# An Antibody Meets a Phage Integrase Domain

The surface this antibody Fv covers is a set of helices and loops, where a hydrophobic patch lies among arginines and acidic side chains. It belongs to the N-terminal SAM-like domain of a Geodermatophilus phage integrase.

Target: MTVAAWSEQWLAAQTGIKPSTRYRYGSLLRTHVLPLWGRYRLADVTHAEVAAWVASLRSKASAPSTVRQAHRVFSLLLELAVRDGRIPAIRPPAFPCRG

Starting Fv: VH: EVQLVESGGGLIQPGGSLRLSCVVSGFDFVLNDRSWIRQAPGKGLEWVSVIYFTGRTHYADSVKGRFTISRDSSQNTLYLQMNSLRAEDTAVYYCARYYDNSEAWGQGTLVTVSS VL: DIQMTQSPSPLSASVGDRVTITCQASQDIYKSLNWYQQKPGKAPKLLIHDASSLQAGVPSRFSGSGSGTDFTFTISSLQPEDIATYYCQQIYDTSWTFGGGTKVEIK

Modelled complex:
Amino acid sequence: MTVAAWSEQWLAAQTGIKPSTRYRYGSLLRTHVLPLWGRYRLADVTHAEVAAWVASLRSKASAPSTVRQAHRVFSLLLELAVRDGRIPAIRPPAFPCRG
Amino acid sequence: EVQLVESGGGLIQPGGSLRLSCVVSGFDFVLNDRSWIRQAPGKGLEWVSVIYFTGRTHYADSVKGRFTISRDSSQNTLYLQMNSLRAEDTAVYYCARYYDNSEAWGQGTLVTVSS
Amino acid sequence: DIQMTQSPSPLSASVGDRVTITCQASQDIYKSLNWYQQKPGKAPKLLIHDASSLQAGVPSRFSGSGSGTDFTFTISSLQPEDIATYYCQQIYDTSWTFGGGTKVEIK
Repeated sequence: MTVAAWSEQWLAAQTGIKPSTRYRYGSLLRTHVLPLWGRYRLADVTHAEVAAWVASLRSKASAPSTVRQAHRVFSLLLELAVRDGRIPAIRPPAFPCRG
Repeated sequence: EVQLVESGGGLIQPGGSLRLSCVVSGFDFVLNDRSWIRQAPGKGLEWVSVIYFTGRTHYADSVKGRFTISRDSSQNTLYLQMNSLRAEDTAVYYCARYYDNSEAWGQGTLVTVSS
Repeated sequence: DIQMTQSPSPLSASVGDRVTITCQASQDIYKSLNWYQQKPGKAPKLLIHDASSLQAGVPSRFSGSGSGTDFTFTISSLQPEDIATYYCQQIYDTSWTFGGGTKVEIK
């Protein structure tokens, strides 16, 4: 299952939110998330890769609030994917970060 | 517009090795995915391999363990190392680049594997 | 792997005809399907992504529809420059399988 296919199901599952919020989630996905992530396998996405993507967006002079909102929407759809068992839960590193 | 040029094709005997190159030029040095796709003479398209913008790779089952995709981002060059070549690997090899629902292809390089 | 069955192949039509090509996936691929045009001696060109979304610069006579397992590619009024082989491709799983192609010829 691709991120694009999952995002469609995820957005449809957002039944308890205002219509304006659903529209905004859709806009953030189409404009900022799906152009790069859309054809990736859902299972291949990692938090480290998402963090690197956010850093890249900031370096390209995207508005800070837009970057933060795009990251939030992508994180929300990935969290549901974890809960539905479509990708594994994120785990802490097995070894220390100090080197 | 983004332009791609493949090179490194040629005639090789079965069991041999070749390294294909794909140089990407144009404005854009942004996050992008790169792929190899092949087409045997007179046949359809077959996806071979992808390297995601993250560096993660995937391969078609027909080439796993024999082919390696890599890139040199400092020179904007994509590579396909092909080992243990077989007659069924004979094809035109295309490179492609994907970003923002846009996909650009090169003109292809011919690999012929024959005794 | 997900098999993609494409029909008809080949297809002959006259200039101005409506041309329809179908693609059937061996399992539900949602809308994760691309359509490509390949003219003789040229590299393939992506025309449609995600089943129905036209690439920039693609003429409006090209369209795509469908979801799940059954997909349709349509040329509303065939032009002489549309002589090509057309391929569908699934991008739902990592195999990224192409259909067998449909060669479109002018009568």

Nothing here is measured; structures and outcomes alike are computed predictions. Numbering runs sequentially along each chain. Antibody residues are labelled heavy or light, and unlabelled residues are the target's. Each round mutates the current lead, initially the starting Fv.

## Around L36, R39 and Y40

Problem 1. Is heavy L31N + heavy R56K + light W96E worth keeping?

Solution. Yes, predicted binding improves, making this the current lead. Heavy K56 keeps the E49 salt bridge, loses the one to D44 and hydrogen-bonds to Y40. Heavy T54 also engages Y40, while heavy D33 releases it and its R39 bridge. Heavy N31 and light E96 pack less than their predecessors. No single mutation can claim the gain.

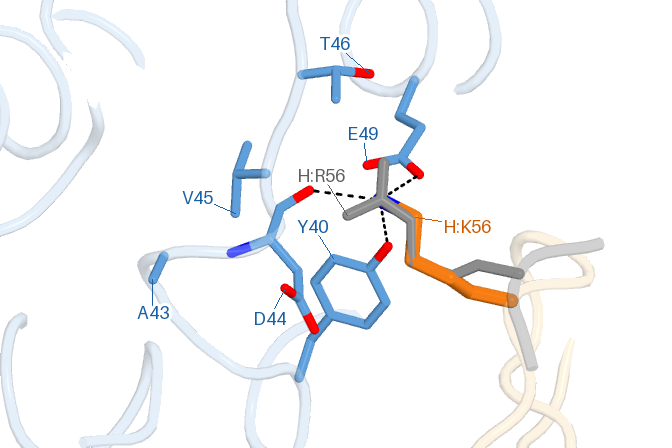
Heavy R56K, with the old side chain gray, the new one orange, and target residues including Y40, D44 and E49 blue. Here and below, any dashes link polar atoms that lie close in one sampled model; a bond that most other predictions lack is treated as absent in the text.

Problem 2. Does heavy D33N + heavy D100G + light Y30L improve recognition?

Solution. Yes, modelled recognition improves, and all three carry forward. Heavy N33 hydrogen-bonds to the L36 backbone, heavy G100 retains the backbone bond to P35, and light L30 reaches A5 as well as Q9. Light E96 now pairs with R39, perhaps helped by the removal of competing negative charge.

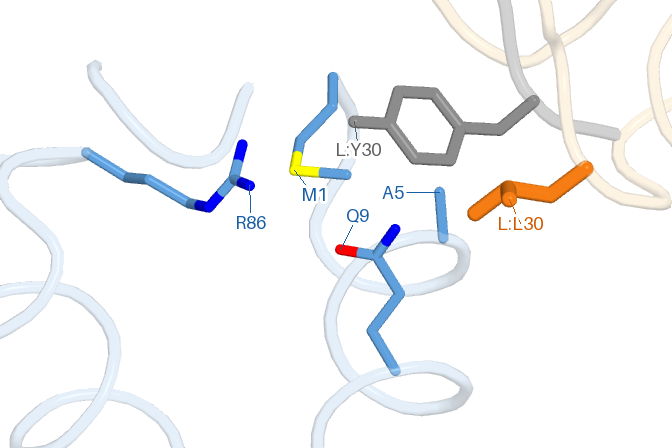
Light Y30L beside A5 and Q9.

Problem 3. Does heavy Y52L + heavy G100I + light N34W hurt binding?

Solution. Yes, predicted binding falls sharply. Lacking tyrosine's hydroxyl, heavy L52 loses the bond to the R39 backbone. Heavy I100 leaves P35, light W34 finds no steady partner, and heavy E103 loses its R39 salt bridge.

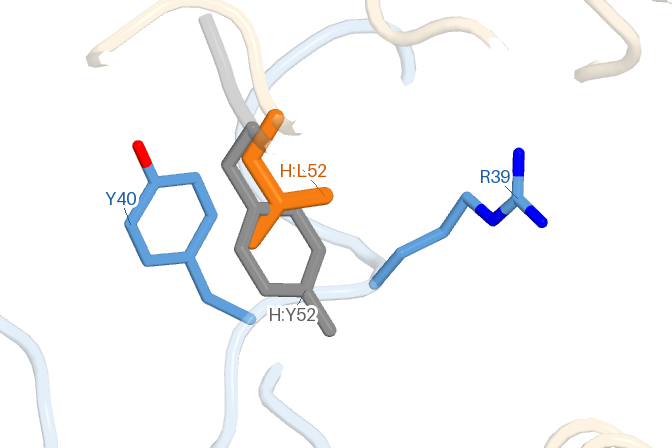
Heavy Y52L beside R39 and Y40.

Problem 4. Would you expect heavy N32M + light Y92L to push affinity up or down?

Solution. Neither, by prediction, so the current lead stays. Light L92 gives up A5 but keeps M1 packing and the backbone bond to T2. Heavy position 32 only grazes L36 either way.

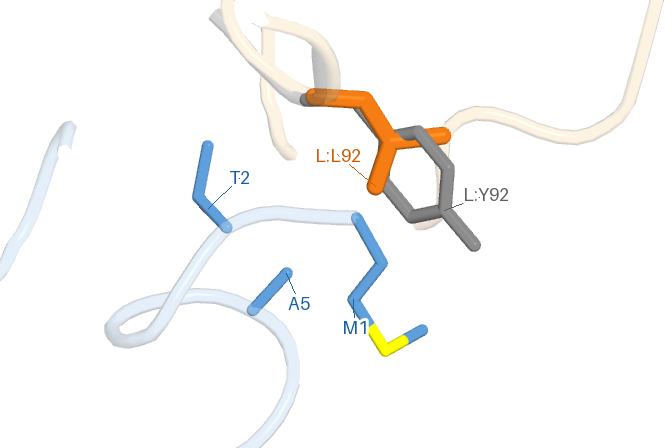
Light Y92L beside M1, T2 and A5.

Problem 5. Does heavy F53L + heavy E103D raise binding?

Solution. It doesn't; computed binding drops steeply. Heavy L53 touches L36 but misses W37, and heavy D103 loses the R39 salt bridge. Both keep their chemical class, which suggests that reach matters.

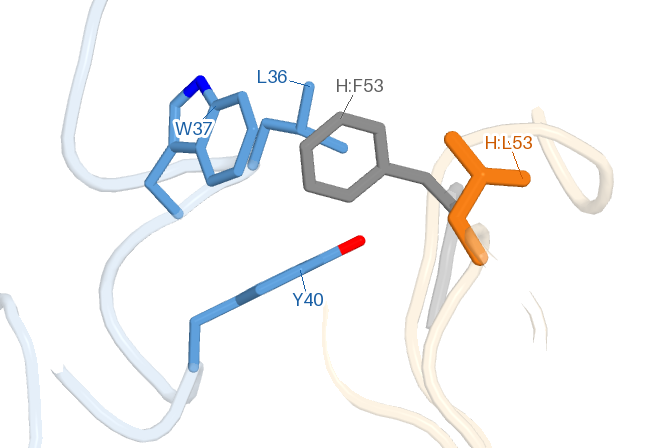
Heavy F53L beside L36, W37 and Y40.

Problem 6. Would heavy N31T + heavy H58F + light Y92K be worth adopting?

Solution. No, predicted binding declines. Heavy F58 cannot make histidine's hydrogen bond to D44, heavy T31 loosens on L36, and light K92 loses both A5 and the T2 backbone bond.

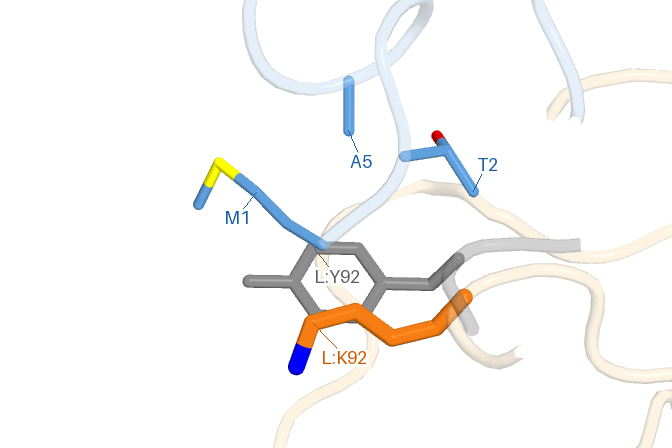
Light Y92K beside M1, T2 and A5.

## The heavy loops and the stretch from P35 to R41

Problem 7. Does heavy T54P + heavy Y99K confer better recognition?

Solution. No, modelled recognition is far worse. Heavy P54 has no hydroxyl to bond with Y40. Heavy K99 abandons tyrosine's packing against P35 and L36 and puts a positive charge near K60, which probably repels it.

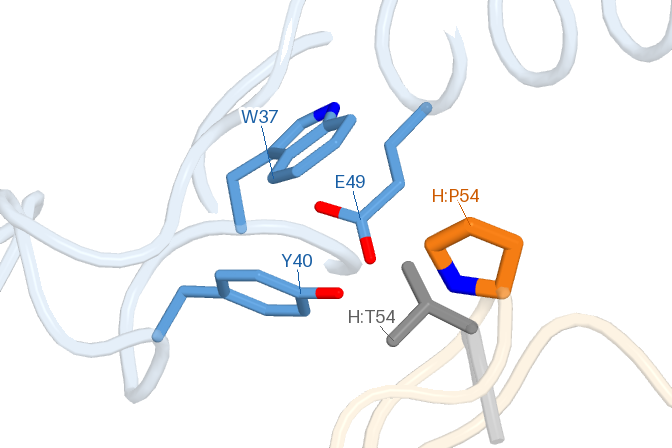
Heavy T54P beside W37, Y40 and E49.

Problem 8. Does heavy Y98T + light S95P harm binding?

Solution. No, it is predicted to help, and becomes the current lead. Heavy T98 largely withdraws from R39 while light I91 settles against it, and R41 gains packing from heavy H58 and a bond from the light T94 backbone. Light P95 has no steady contact, so any effect it has is presumably through loop shape.

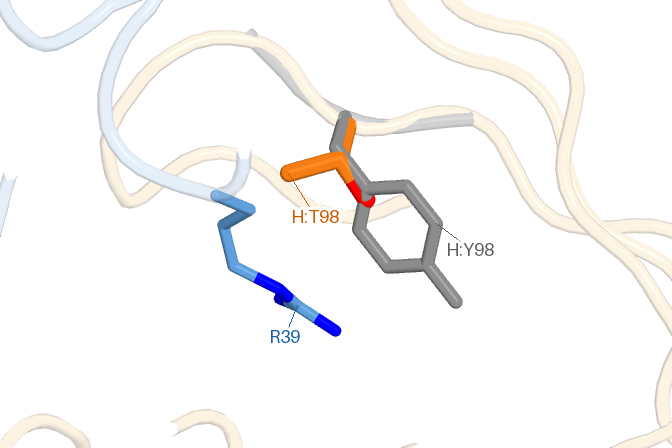
Heavy Y98T beside R39.

Problem 9. Which way does heavy F53I + heavy Y99E move affinity?

Solution. Far down, in the prediction. Heavy I53 loses W37 and merely brushes L36, while heavy E99 leaves P35 and L36. This hydrophobic patch seems to prefer broad aromatic rings.

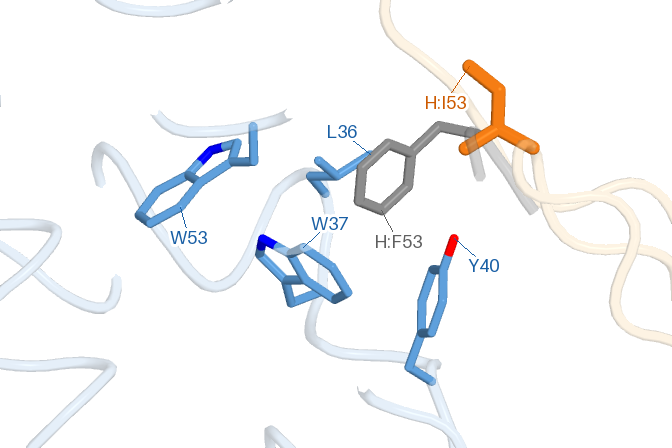
Heavy F53I beside L36, W37 and Y40.

Problem 10. Can you say whether heavy N32D + heavy E103D + light D93P raises binding?

Solution. It doesn't; expected binding is much lower. Two salt bridges vanish, heavy E103 with R39 and light D93 with R41, while heavy D32 stays marginal to L36.

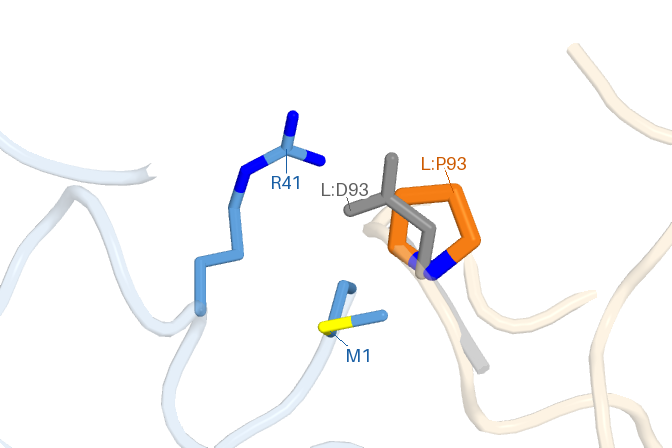
Light D93P beside M1 and R41.

Problem 11. Is heavy N32S + heavy T98Y worth taking up?

Solution. Not especially; predicted binding barely changes. Heavy S32 still skims L36. The restored tyrosine packs against R39, and light T94 loses its bonds to R41. This hints that heavy T98 alone does not explain round 8.

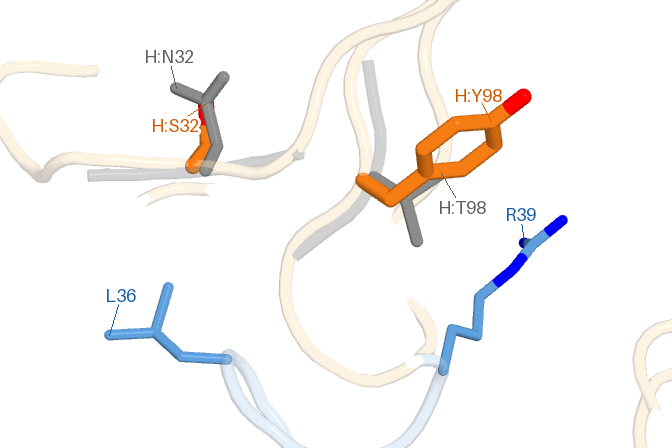
Heavy N32S + heavy T98Y beside L36 and R39.

## The N-terminus and the acidic edge

Problem 12. Does heavy G100L + light Y92E improve recognition?

Solution. No, computed recognition worsens greatly. Heavy L100 keeps the P35 bond and adds packing, but light E92 loses A5 and the T2 bond, and light L30 leaves A5 and Q9. A loosened hold on the target's N-terminus is a plausible cause.

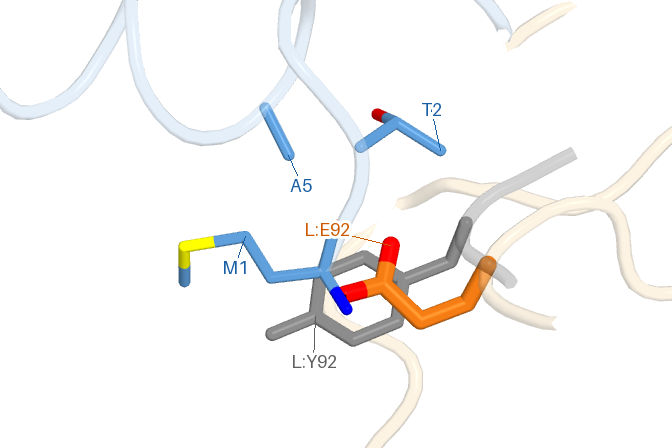
Light Y92E beside M1, T2 and A5.

Problem 13. Does heavy N33W + heavy F53V + light Y92F hurt binding?

Solution. Yes, severely in the model. Light F92 preserves tyrosine's contacts, so suspicion falls on the other two. Heavy W33 trades the L36 backbone bond for R39 packing, and the small heavy V53 loses W37 and most contact with L36.

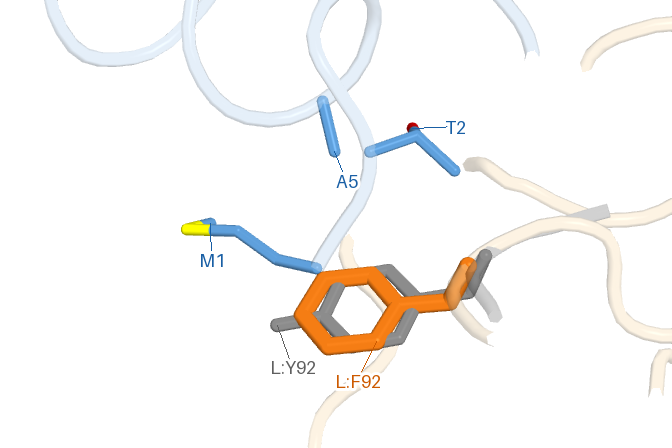
Light Y92F beside M1, T2 and A5.

Problem 14. In your view, does heavy V30N + heavy K56R send affinity up or down?

Solution. Neither; predicted affinity holds. Arginine repeats lysine's contacts with Y40, D44 and E49, so either long cation seems to serve. Heavy position 30 stays off the target.

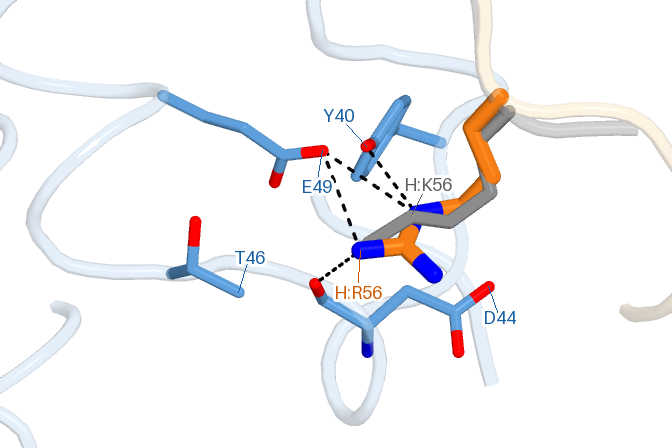
Heavy K56R beside Y40, D44 and E49.

Problem 15. Does heavy T54V + light D93Y + light E96R raise binding?

Solution. It doesn't; predicted binding collapses. The complex is too uncertain for new contacts to be read. The old side chains bond to Y40, R41 and R39 respectively, and an arginine facing R39 would plausibly be repelled.

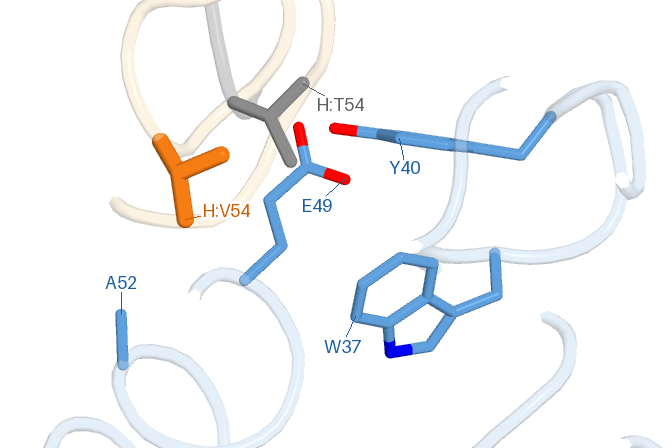
Heavy T54V beside W37, Y40 and E49.

## The packing beside R39

Problem 16. Would heavy N32S + heavy T98Y + light I91T be worth keeping?

Solution. Not especially; modelled binding is about the same. Light T91 rests against R39 as isoleucine does, heavy Y98 joins it, and light T94 swaps its R41 hydrogen bonds for packing.

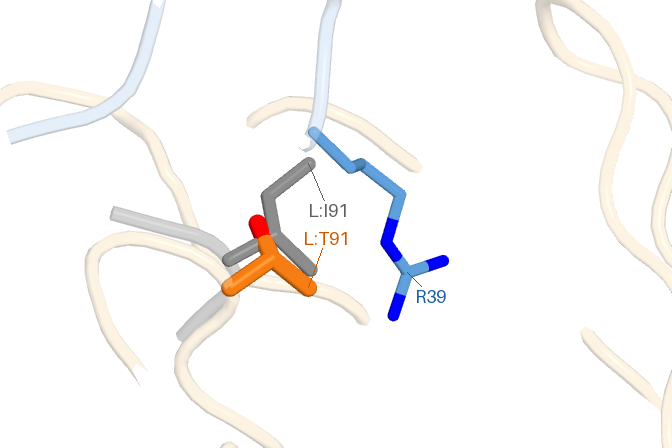
Light I91T beside R39.

Problem 17. Does heavy F29I + heavy N32S + light I91T sharpen recognition?

Solution. No, predicted recognition is essentially unaffected. Heavy I29 lies off the interface, heavy S32 remains peripheral, and light T91 maintains the R39 contact.

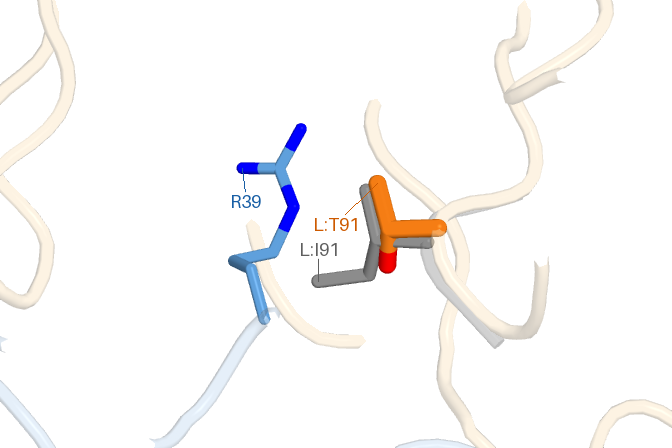
Light I91T with the target's R39.

Problem 18. Does heavy F29I + heavy T98Y + light I91T weaken binding?

Solution. No, computed binding is nearly unchanged. Heavy Y98 and light T91 both lie against R39. Light T94 again loses its R41 hydrogen bonds, which therefore look dispensable.

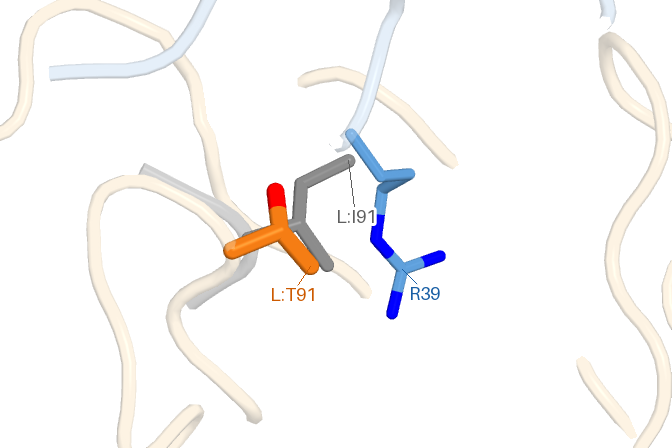
A close view of light I91T and R39.

## The whole interface

The best design comes from round 8 and is predicted to bind far better than the start. It carries heavy L31N + D33N + R56K + Y98T + D100G and light Y30L + S95P + W96E.

Final Fv: VH: EVQLVESGGGLIQPGGSLRLSCVVSGFDFVNNNRSWIRQAPGKGLEWVSVIYFTGKTHYADSVKGRFTISRDSSQNTLYLQMNSLRAEDTAVYYCARTYGNSEAWGQGTLVTVSS VL: DIQMTQSPSPLSASVGDRVTITCQASQDILKSLNWYQQKPGKAPKLLIHDASSLQAGVPSRFSGSGSGTDFTFTISSLQPEDIATYYCQQIYDTPETFGGGTKVEIK

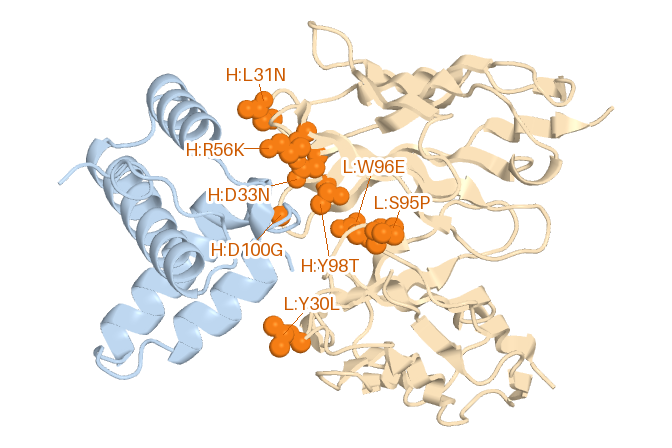
The final complex, target pale blue and antibody pale orange, with side chains that differ from the start as orange spheres.

What does this target want? Because mutations come in groups, each preference is an inference. The predictions favor aromatic rings at heavy 53 and 99 over P35, L36 and W37, and acids facing the arginines: heavy E103 and light E96 for R39, light D93 for R41. They favor hydrogen-bonding side chains at heavy N33, Y52, T54 and H58, lysine or arginine at heavy 56 beside D44 and E49, glycine at heavy 100, and a sizeable uncharged residue at light 92 against M1.

Heavy 29, 30, 32 and 98 and light 91 tolerate the replacements tried. The predictions argue against shortening heavy E103, removing the rings from the hydrophobic patch, placing charge at heavy 99 or light 92, and depriving R39 or R41 of an acidic partner.